# Fitting a nanobody to KhpA

The bacterial RNA-binding protein KhpA offers a binder a chemically mixed surface of helix and strand, with hydrophobic side chains among charges of both signs. Burying the greasy parts is favorable, but any polar group stripped of water along the way needs a new partner.

The target sequence: MEELMRLITSYIVDEPETIDIECNEEPNCQEVTLKVPEIYMGKVIGKNGRIAKAIRLIANVKTNKNSKKVYVNIVSKDG

The starting nanobody, 125 residues long: EVQLVESGGGLVQPGGSLRLSCAASGFTNKYASMAWFRQAPGKEREGVSGILLYTGETYYADSVKGRFTISSDNAKNTVYLQMNSLRPEDTAVYYCARSESYGNPLEGPGLFKYWGKGTLVTVSS

Backbone model:
């Protein structure tokens, strides 16, 4: 999960290494938190939330019948 | 300095309506989410409805879809819950809560750091 979120964010922001990515469990992450610098929050959310919705959809692409729902939390590092 | 204050609770007959308000003060994060939770005596606290303040995106528990409407007035820093077609099982203390996380506040362990004191809603004949 962490590697997937790093890949996705690399297409969204200029400095993806400034985004902290935390999973609550390994290898079966059920909650992932993106700690995003304030300057990138608008890009990560996107107009009308469309980028954030896409991130949540990609995180929940099922690879087998037993895939659990993954909750994506997006928080500002600065606040 | 930061504060969430609920109002609008009361006694109402089945089929009636109530509008809850949550006034927020002292907060600066525009990417936050707000939610209403409720807890009936002897039951676990459950999410009712949520709103993402930045985009206006709304979420509802299945038990209240079509009956409850969440909205926000950013100029007043206030979130509302319009509750229509009320039922006895809606009887609970309703809490306003705020998370600094941008995401569906009802679908997982939210980062709800701030809570109001609650307002009682009683639906009874």
């Amino acid at each position: 999960m962490e590697e997937l979120m790093r890949l996705i964010t690399s297409y969204i922001v200029d400095e993806p290494e400034t985004i902290d990515i935390e999973c609550n469990e390994e290898p079966n992450c059920q909650e992932v938190t993106l700690k995003v610098p304030e300057i990138y929050m608008g890009k990560v959310i996107g107009k009308n939330g469309r980028i954030a919705k896409a991130i949540r959809l990609i995180a929940n692409v099922k690879t087998n019948k037993n895939s659990k729902k993954v909750y994506v939390n997006i928080v500002s590092k600065d606040g | 300095e930061v504060q969430l204050v609920e109002s609008g609770g009361g006694l109402v007959q089945p089929g009636g309506s109530l509008r809850l308000s949550c006034a927020a003060s002292g907060f600066t994060n525009k990417y936050a989410s707000m939610a209403w939770f409720r807890q009936a005596p002897g039951k676990e606290r459950e999410g009712v409805s949520g709103i993402l303040l930045y985009t206006g995106e709304t979420y509802y528990a299945d038990s209240v879809k079509g009956r409850f409407t969440i909205s926000s007035d950013n100029a007043k820093n206030t979130v509302y819950l319009q509750m229509n077609s009320l039922r006895p099982e809606d009887t609970a203390v309703y809490y306003c809560a705020r998370s600094e996380s941008y995401g569906n506040p009802l679908e997982g362990p939210g980062l709800f750091k701030y809570w109001g004191k609650g307002t009682l809603v009683t639906v009874s004949s």

Nothing was tested at the bench; every structure and every effect on binding is a model's prediction. A script chose the mutations, and each mutant was compared with the parent sequence, meaning the best design up to that point. The starting nanobody could not be placed reliably on KhpA.

Numbering runs sequentially along each chain, without an antibody scheme. Residues belong to the binder unless marked as KhpA's or the target's.

## T55L + S101F

The predicted verdict on T55L + S101F was a loss. Both mutations traded a small hydroxyl side chain for a hydrophobic one, in the binding loops CDR2 and CDR3 respectively. Neither design had a dependable placement, so no contacts explain the result. The starting sequence stayed.

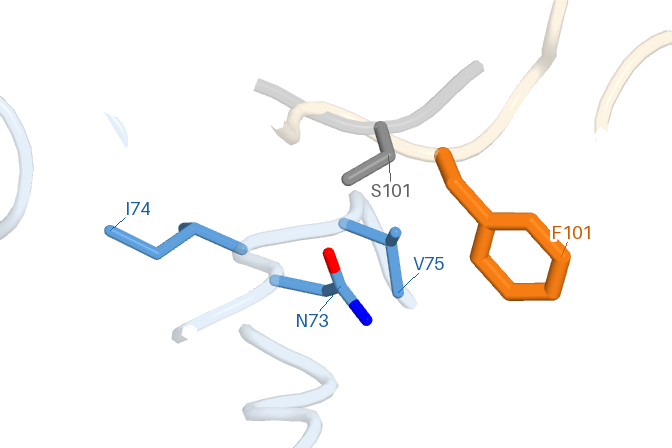
S101F near KhpA's N73, I74 and V75, with the old side chain gray, the new one orange and target residues blue. Each close-up shows one of several predicted models, with close polar atoms joined by dashes; the description keeps to bonds found in a majority of the models.

## N104Y + L111R

Carrying N104Y + L111R, the binder was greatly improved in predicted binding, and this mutant became the parent sequence. A well-defined complex appeared. In CDR3, Y104 lay against the target's R56, Y71 and V72, hydrogen bonding to that arginine and to the valine's backbone. R111 formed a salt bridge with KhpA's E31, leaned on its Y71 and hydrogen bonded to its N73.

Tyrosine offers both a broad ring and a polar tip, which plausibly suited this mixed patch, though the credit belongs to the pair.

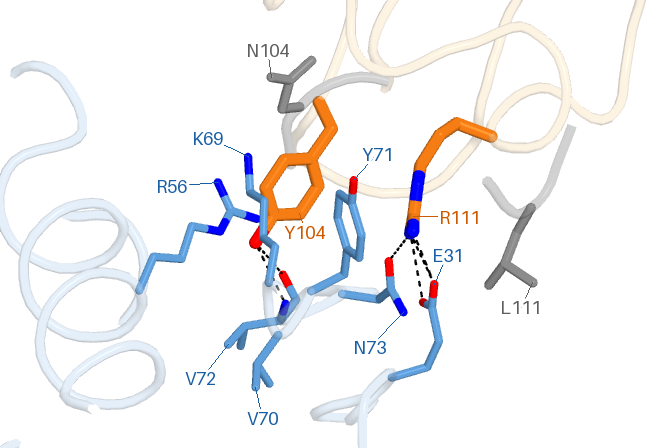
N104Y + L111R with KhpA's E31, R56, Y71, V72 and N73.

## S101A + R111E

Against the parent sequence, S101A + R111E was predicted to make a better binder, and both CDR3 mutations were kept. S101 had hydrogen bonded to the backbone of KhpA's I74, whereas A101 only grazed that strand. E111 gave up the arginine's contacts, and Y31 lost a hydrogen bond to the target's E38.

Y102 did gain packing against KhpA's R56, but with so much lost, the contacts explain the improvement poorly.

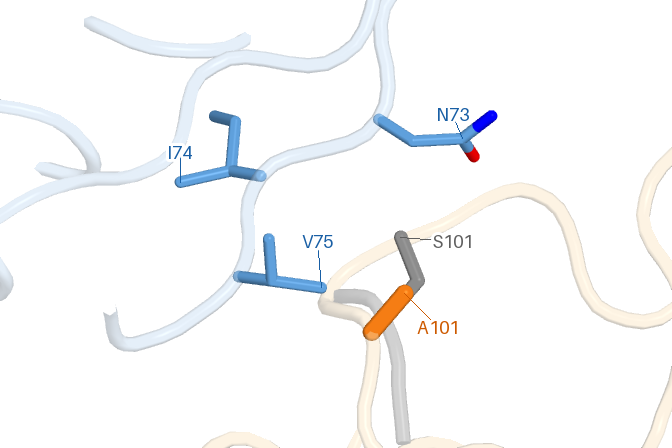
S101A beside KhpA's N73, I74 and V75.

## Y102F + Y104G

Given Y102F + Y104G, the mutant was expected to fall far short of the parent sequence in binding. In CDR3, Y102 had nestled against KhpA's I45, A52, R56 and I74, while its backbone hydrogen bonded to the target's R56 and the main chain of its I74. With the hydroxyl gone from 102 and the whole side chain from 104, no convincing complex remained.

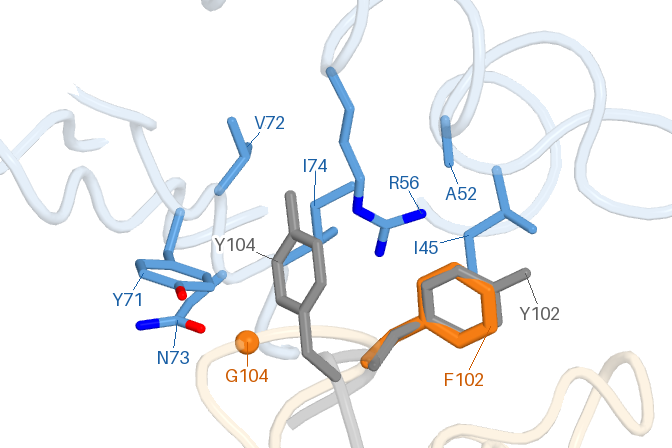
Y102F + Y104G among KhpA's I45, A52, R56, Y71 and I74.

## Y102F + Y104P

For Y102F + Y104P, the computed verdict was a large loss. F102 kept its hydrophobic neighbors and backbone pairing but lost touch with KhpA's R56. P104 rested on that arginine without the tyrosine's hydrogen bonds or its reach to the target's Y71 and V72. Alongside F102, proline preserved a defined complex where glycine had not, yet it seemed a poor substitute for tyrosine.

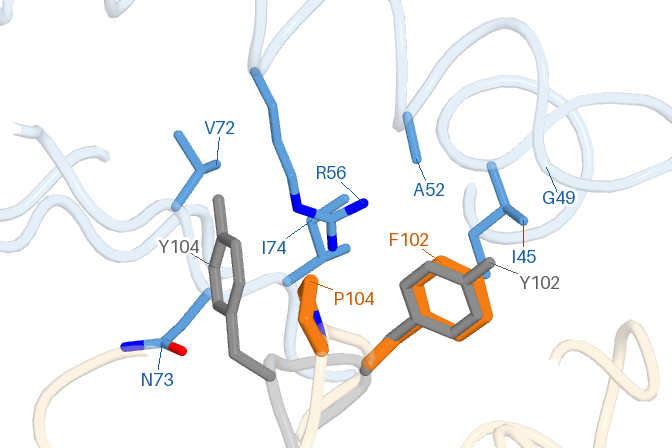
Y102F + Y104P with KhpA's I45, A52, R56, V72 and I74.

## A101F + Y104T

With A101F + Y104T, modelled binding was severely impaired, and the binder no longer had a clear position. Threonine has a hydroxyl but is probably too short to span KhpA's R56, Y71 and V72 as Y104 had. Phenylalanine may also have crowded the strand that A101 merely brushed.

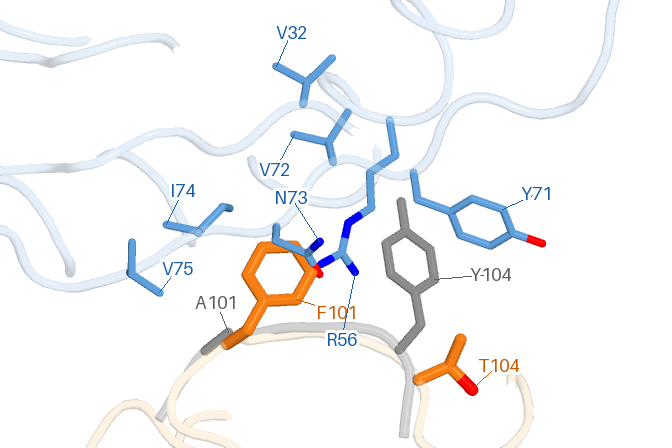
A101F + Y104T laid onto the earlier design's pose, near KhpA's R56 and Y71 through V75.

## Y102T + Y104S

Relative to the parent sequence, Y102T + Y104S was predicted to leave a far poorer binder. T102 still touched KhpA's I45 and hydrogen bonded to its R56, which S104 hardly reached.

The nanobody shifted. N29 found the target's I74 and V75, and Y31 regained its hydrogen bond, but T55, E57 and E107 lost their contacts with KhpA's N48, K53 and K69, respectively. Small hydroxyl side chains apparently could not stand in for the rings.

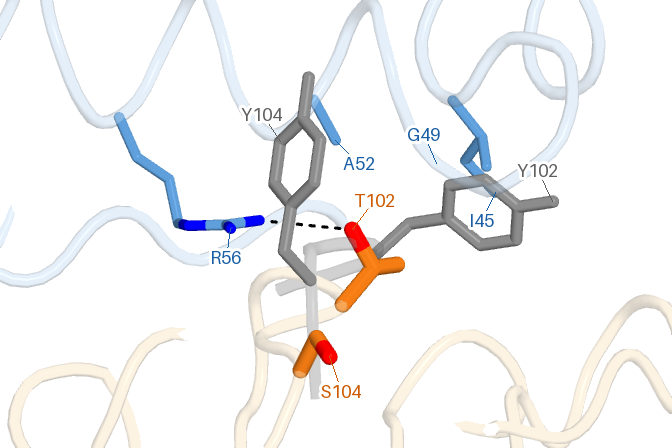
Y102T + Y104S near KhpA's I45, A52 and R56, with the old binder laid onto the new pose.

## L52N + P109V

The L52N + P109V mutant was expected to bind far less well than the parent sequence, and its placement became uncertain. P109 in CDR3 had sat against KhpA's E31 and Y71, while L52 in CDR2 had made no lasting contact. Losing proline's rigidity or leucine's hydrophobic support might have unsettled the loops.

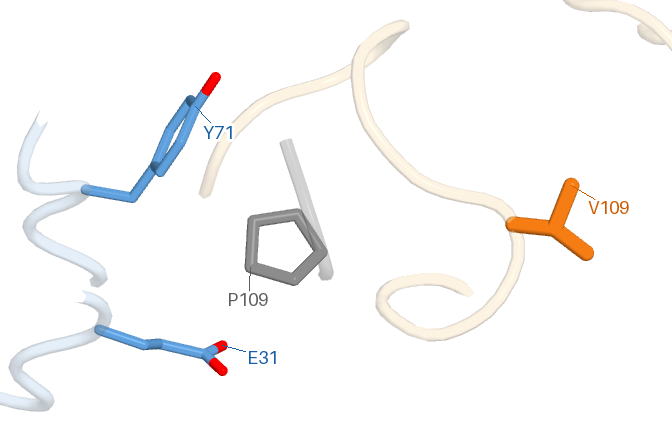
P109V laid onto the earlier design's pose, beside KhpA's E31 and Y71.

## G110P + E111R

The predicted verdict on G110P + E111R was a gain, making this the new parent sequence. G110 had only skimmed KhpA's E31, and P110 made no consistent contact. R111 restored the salt bridge to that glutamate and rested on the target's N73. Nearby, P109 picked up KhpA's C29, while E107 lost its salt bridge to the target's K69.

Replacing a negative charge with a positive one near an acid makes chemical sense, and proline may have stiffened CDR3, but their effects were not separated.

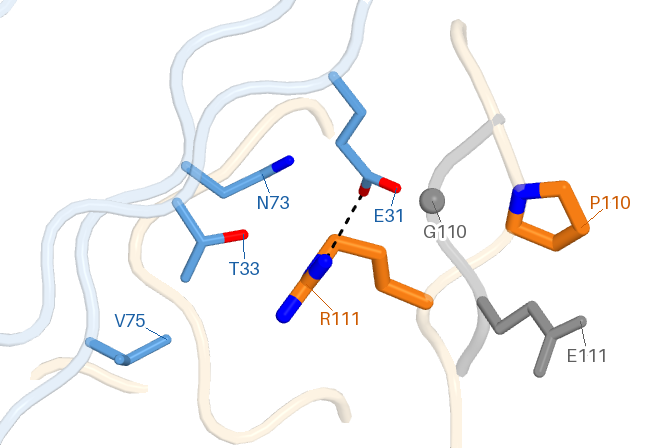
G110P + E111R with KhpA's E31, T33, N73 and V75.

## Y102M + E107Q

Carrying Y102M + E107Q, the binder was much weaker in predicted binding and lacked a trustworthy placement. Flexible methionine may have filled the space between KhpA's I45, A52, R56 and I74 less well than a flat ring. E107, which had lain against the target's Y71, lost its charge at the same time.

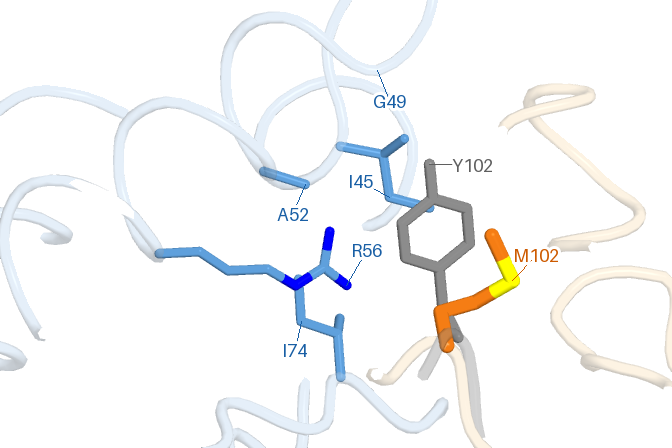
Y102M among KhpA's I45, A52, R56 and I74.

## Y31K + G108Y

Against the parent sequence, Y31K + G108Y was predicted to give a much poorer binder, with no settled complex. Y31 in CDR1 had covered KhpA's E38, M41 and I45. Lysine could in principle pair with the glutamate, but would probably cover the hydrophobic residues badly. In CDR3, tyrosine added bulk where G108 had just brushed the target's Y71.

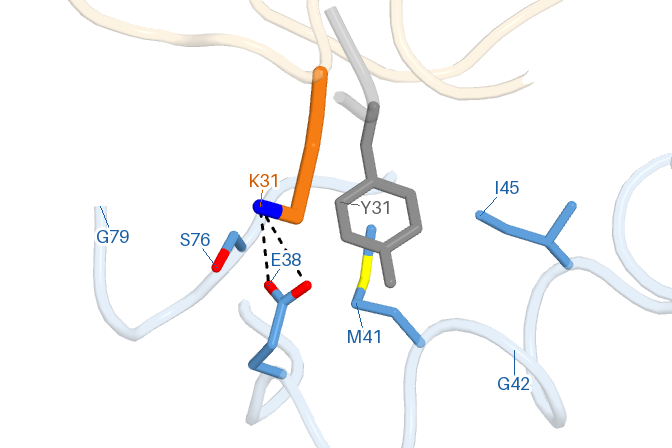
Y31K facing KhpA's E38, M41, G42 and I45.

## T55V + G108H

Given T55V + G108H, the mutant was expected to fall short of the parent sequence in binding. V55 touched KhpA's N48 as threonine had. H108 gained a hydrogen bond to the target's E31 and packing on its Y71, and R111 added packing against that glutamate. However, P109 came away from KhpA's C29, E31 and Y71, so the new contacts may have cost more than they brought.

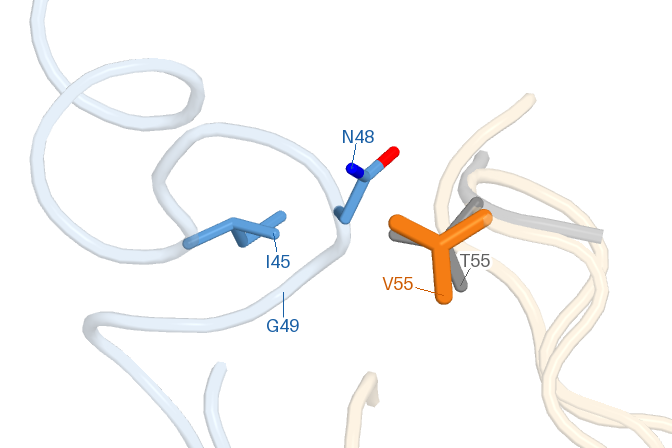
T55V beside KhpA's I45, N48 and G49.

## P109K + R111L

For P109K + R111L, the computed verdict was a gain, and both mutations were carried forward. L111 made no persistent contact, but K109 took over the salt bridge to KhpA's E31 and, like the proline before it, lay against the target's Y71. Lysine's long hydrocarbon stem and charged tip plausibly suited both jobs.

Elsewhere, P110 settled on KhpA's N73, Y31 recovered its hydrogen bond to the target's E38, and E107 paired again with the target's K69.

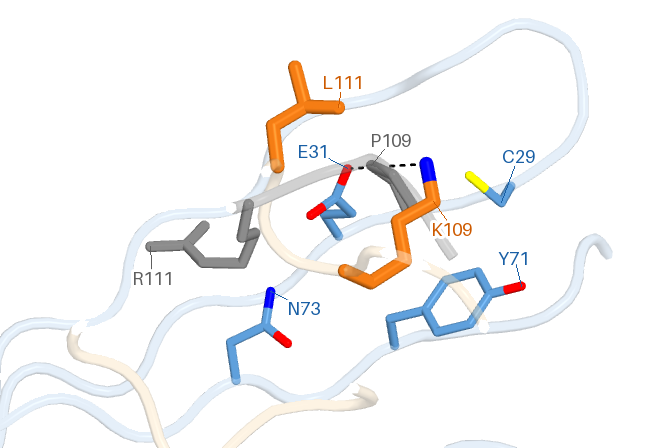
P109K + R111L near KhpA's C29, E31, Y71 and N73, with the old binder laid onto the new pose.

## Y104D + E107D

With Y104D + E107D, predicted binding dropped sharply from that of the parent sequence. Despite its complementary charge, D104 scarcely met KhpA's R56 and kept none of the tyrosine's strand contacts. D107, a carbon shorter than glutamate, still touched the target's Y71 but lost a hydrogen bond to it and the salt bridge to KhpA's K69. Y31 and Y102 lost contacts too.

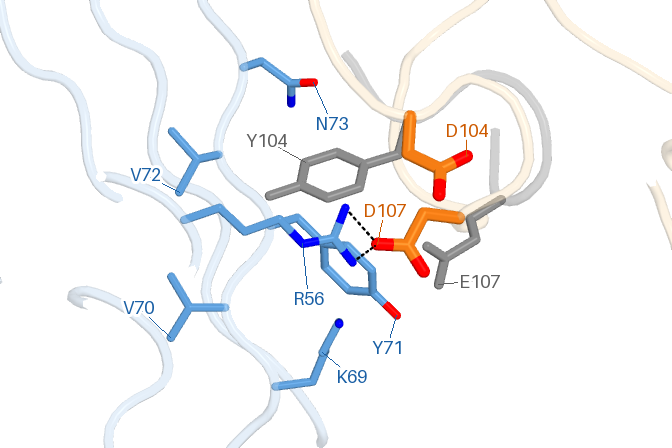
Y104D + E107D with KhpA's R56, K69, Y71 and V72.

## G103S + Y104R

Compared with the parent sequence, G103S + Y104R was predicted to produce a far weaker binder. The backbone of G103 had hydrogen bonded to KhpA's R56, whereas S103 engaged the target's N73. R104 lay against KhpA's R56, bringing like charges together, probably at a cost. Y102 stopped packing on that arginine, and Y31 let go of the target's E38.

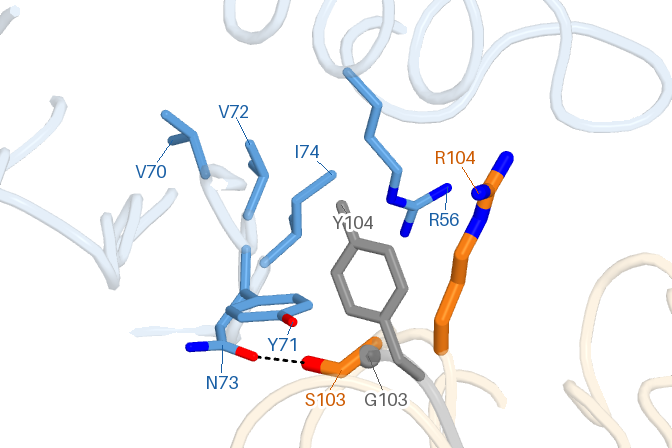
G103S + Y104R near KhpA's R56, Y71, V72 and N73.

## Y102I + P110K

Given Y102I + P110K, binding was expected to trail the parent sequence by a wide margin, and the mutant could not be positioned with confidence. Isoleucine is hydrophobic, but its branched shape may not have fitted where the Y102 ring had. P110K also removed a rigid residue that had rested on KhpA's N73.

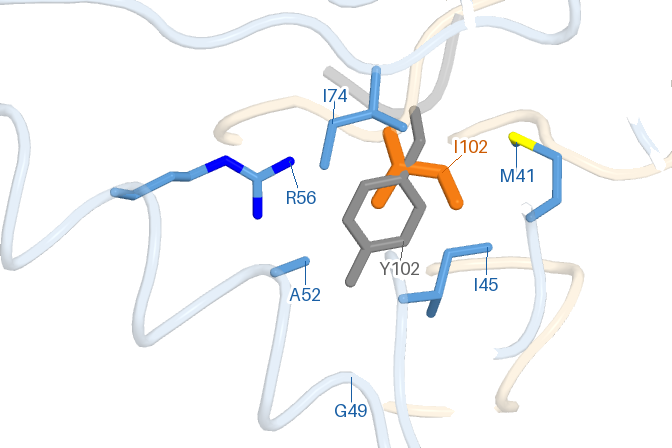
Y102I among KhpA's M41, I45, A52, R56 and I74.

## Y104W + E107V

The modelled verdict on Y104W + E107V was a heavy loss. The nanobody moved, leaving W104 with only a backbone hydrogen bond to KhpA's N73. V107 lost the glutamate's hold on the target's K69 and Y71 and just grazed its E31. L111 gained a contact, but Y31 parted from KhpA's E38 and E57 lost its salt bridge. In this pairing at least, a larger aromatic ring did not reproduce what tyrosine had done.

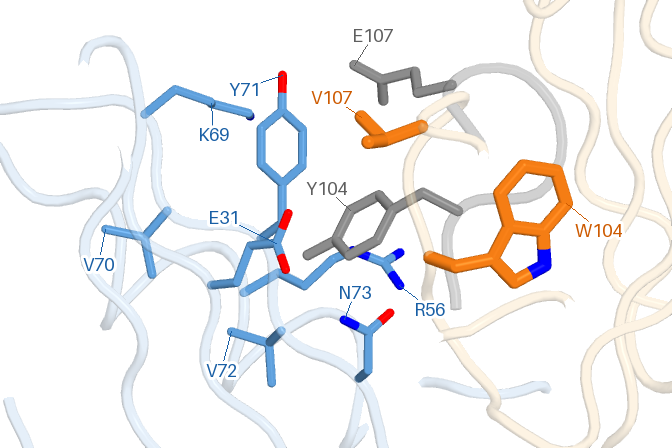
Y104W + E107V with KhpA's E31, R56, K69, Y71 and N73.

## Y54F + E57P

Carrying Y54F + E57P, the binder was strongly impaired in predicted binding. In CDR2, Y54 had touched KhpA's I45 and E57 had formed a salt bridge with the target's K53. Neither replacement held a contact, and Y31 and Y102 lost some of theirs. Proline may have distorted the loop as well as removing a charge, though the missing hydroxyl could also have mattered.

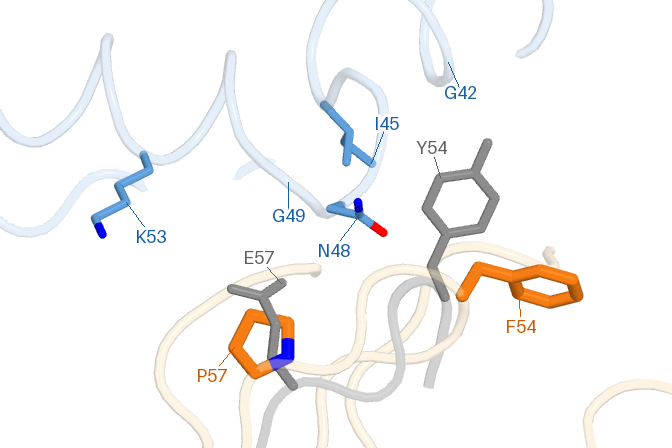
Y54F + E57P near KhpA's I45, N48 and K53.

## The design with S101A + N104Y + P109K + G110P

The best design was the one that emerged from P109K + R111L, with a confidently modelled interface and far better predicted binding than the start. It carried S101A + N104Y + P109K + G110P, position 111 having returned to its original leucine.

Its sequence: EVQLVESGGGLVQPGGSLRLSCAASGFTNKYASMAWFRQAPGKEREGVSGILLYTGETYYADSVKGRFTISSDNAKNTVYLQMNSLRPEDTAVYYCARSEAYGYPLEGKPLFKYWGKGTLVTVSS

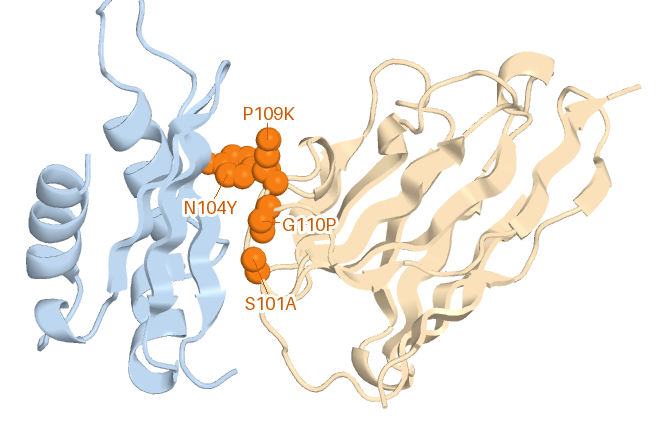
The whole final complex, with KhpA pale blue, the binder pale orange and side chains that differ from the start as orange spheres.

## What KhpA wants from a binder

The predictions favor tyrosines at binder positions 102 and 104, bridging the target's helix and strand around its R56. Y102 covered KhpA's I45, A52 and I74 and paired with the strand backbone, while Y104 reached the target's Y71 and V72. Between them, G103 added a backbone hydrogen bond. Every mutant that replaced either tyrosine was predicted to bind far worse, although each carried a second mutation.

Around that core, the predictions favor aromatic cover for KhpA's I45 from Y31 and Y54, with T55 against the target's N48. They also favor complementary charges: E57 for KhpA's K53, E107 for its K69, and a lysine at 109 or arginine at 111 for its E31. That last pairing looks useful but dispensable, since one mutant improved while losing it. Alanine at 101 and proline at 110 both arrived in favorable pairs.

The changes to avoid, on these predictions, are shrinking, charging or reshaping the central tyrosines, and trading away the outer glutamates. Bulky residues at 101 or 108 also appeared only in losing mutants, even when one made new contacts of its own.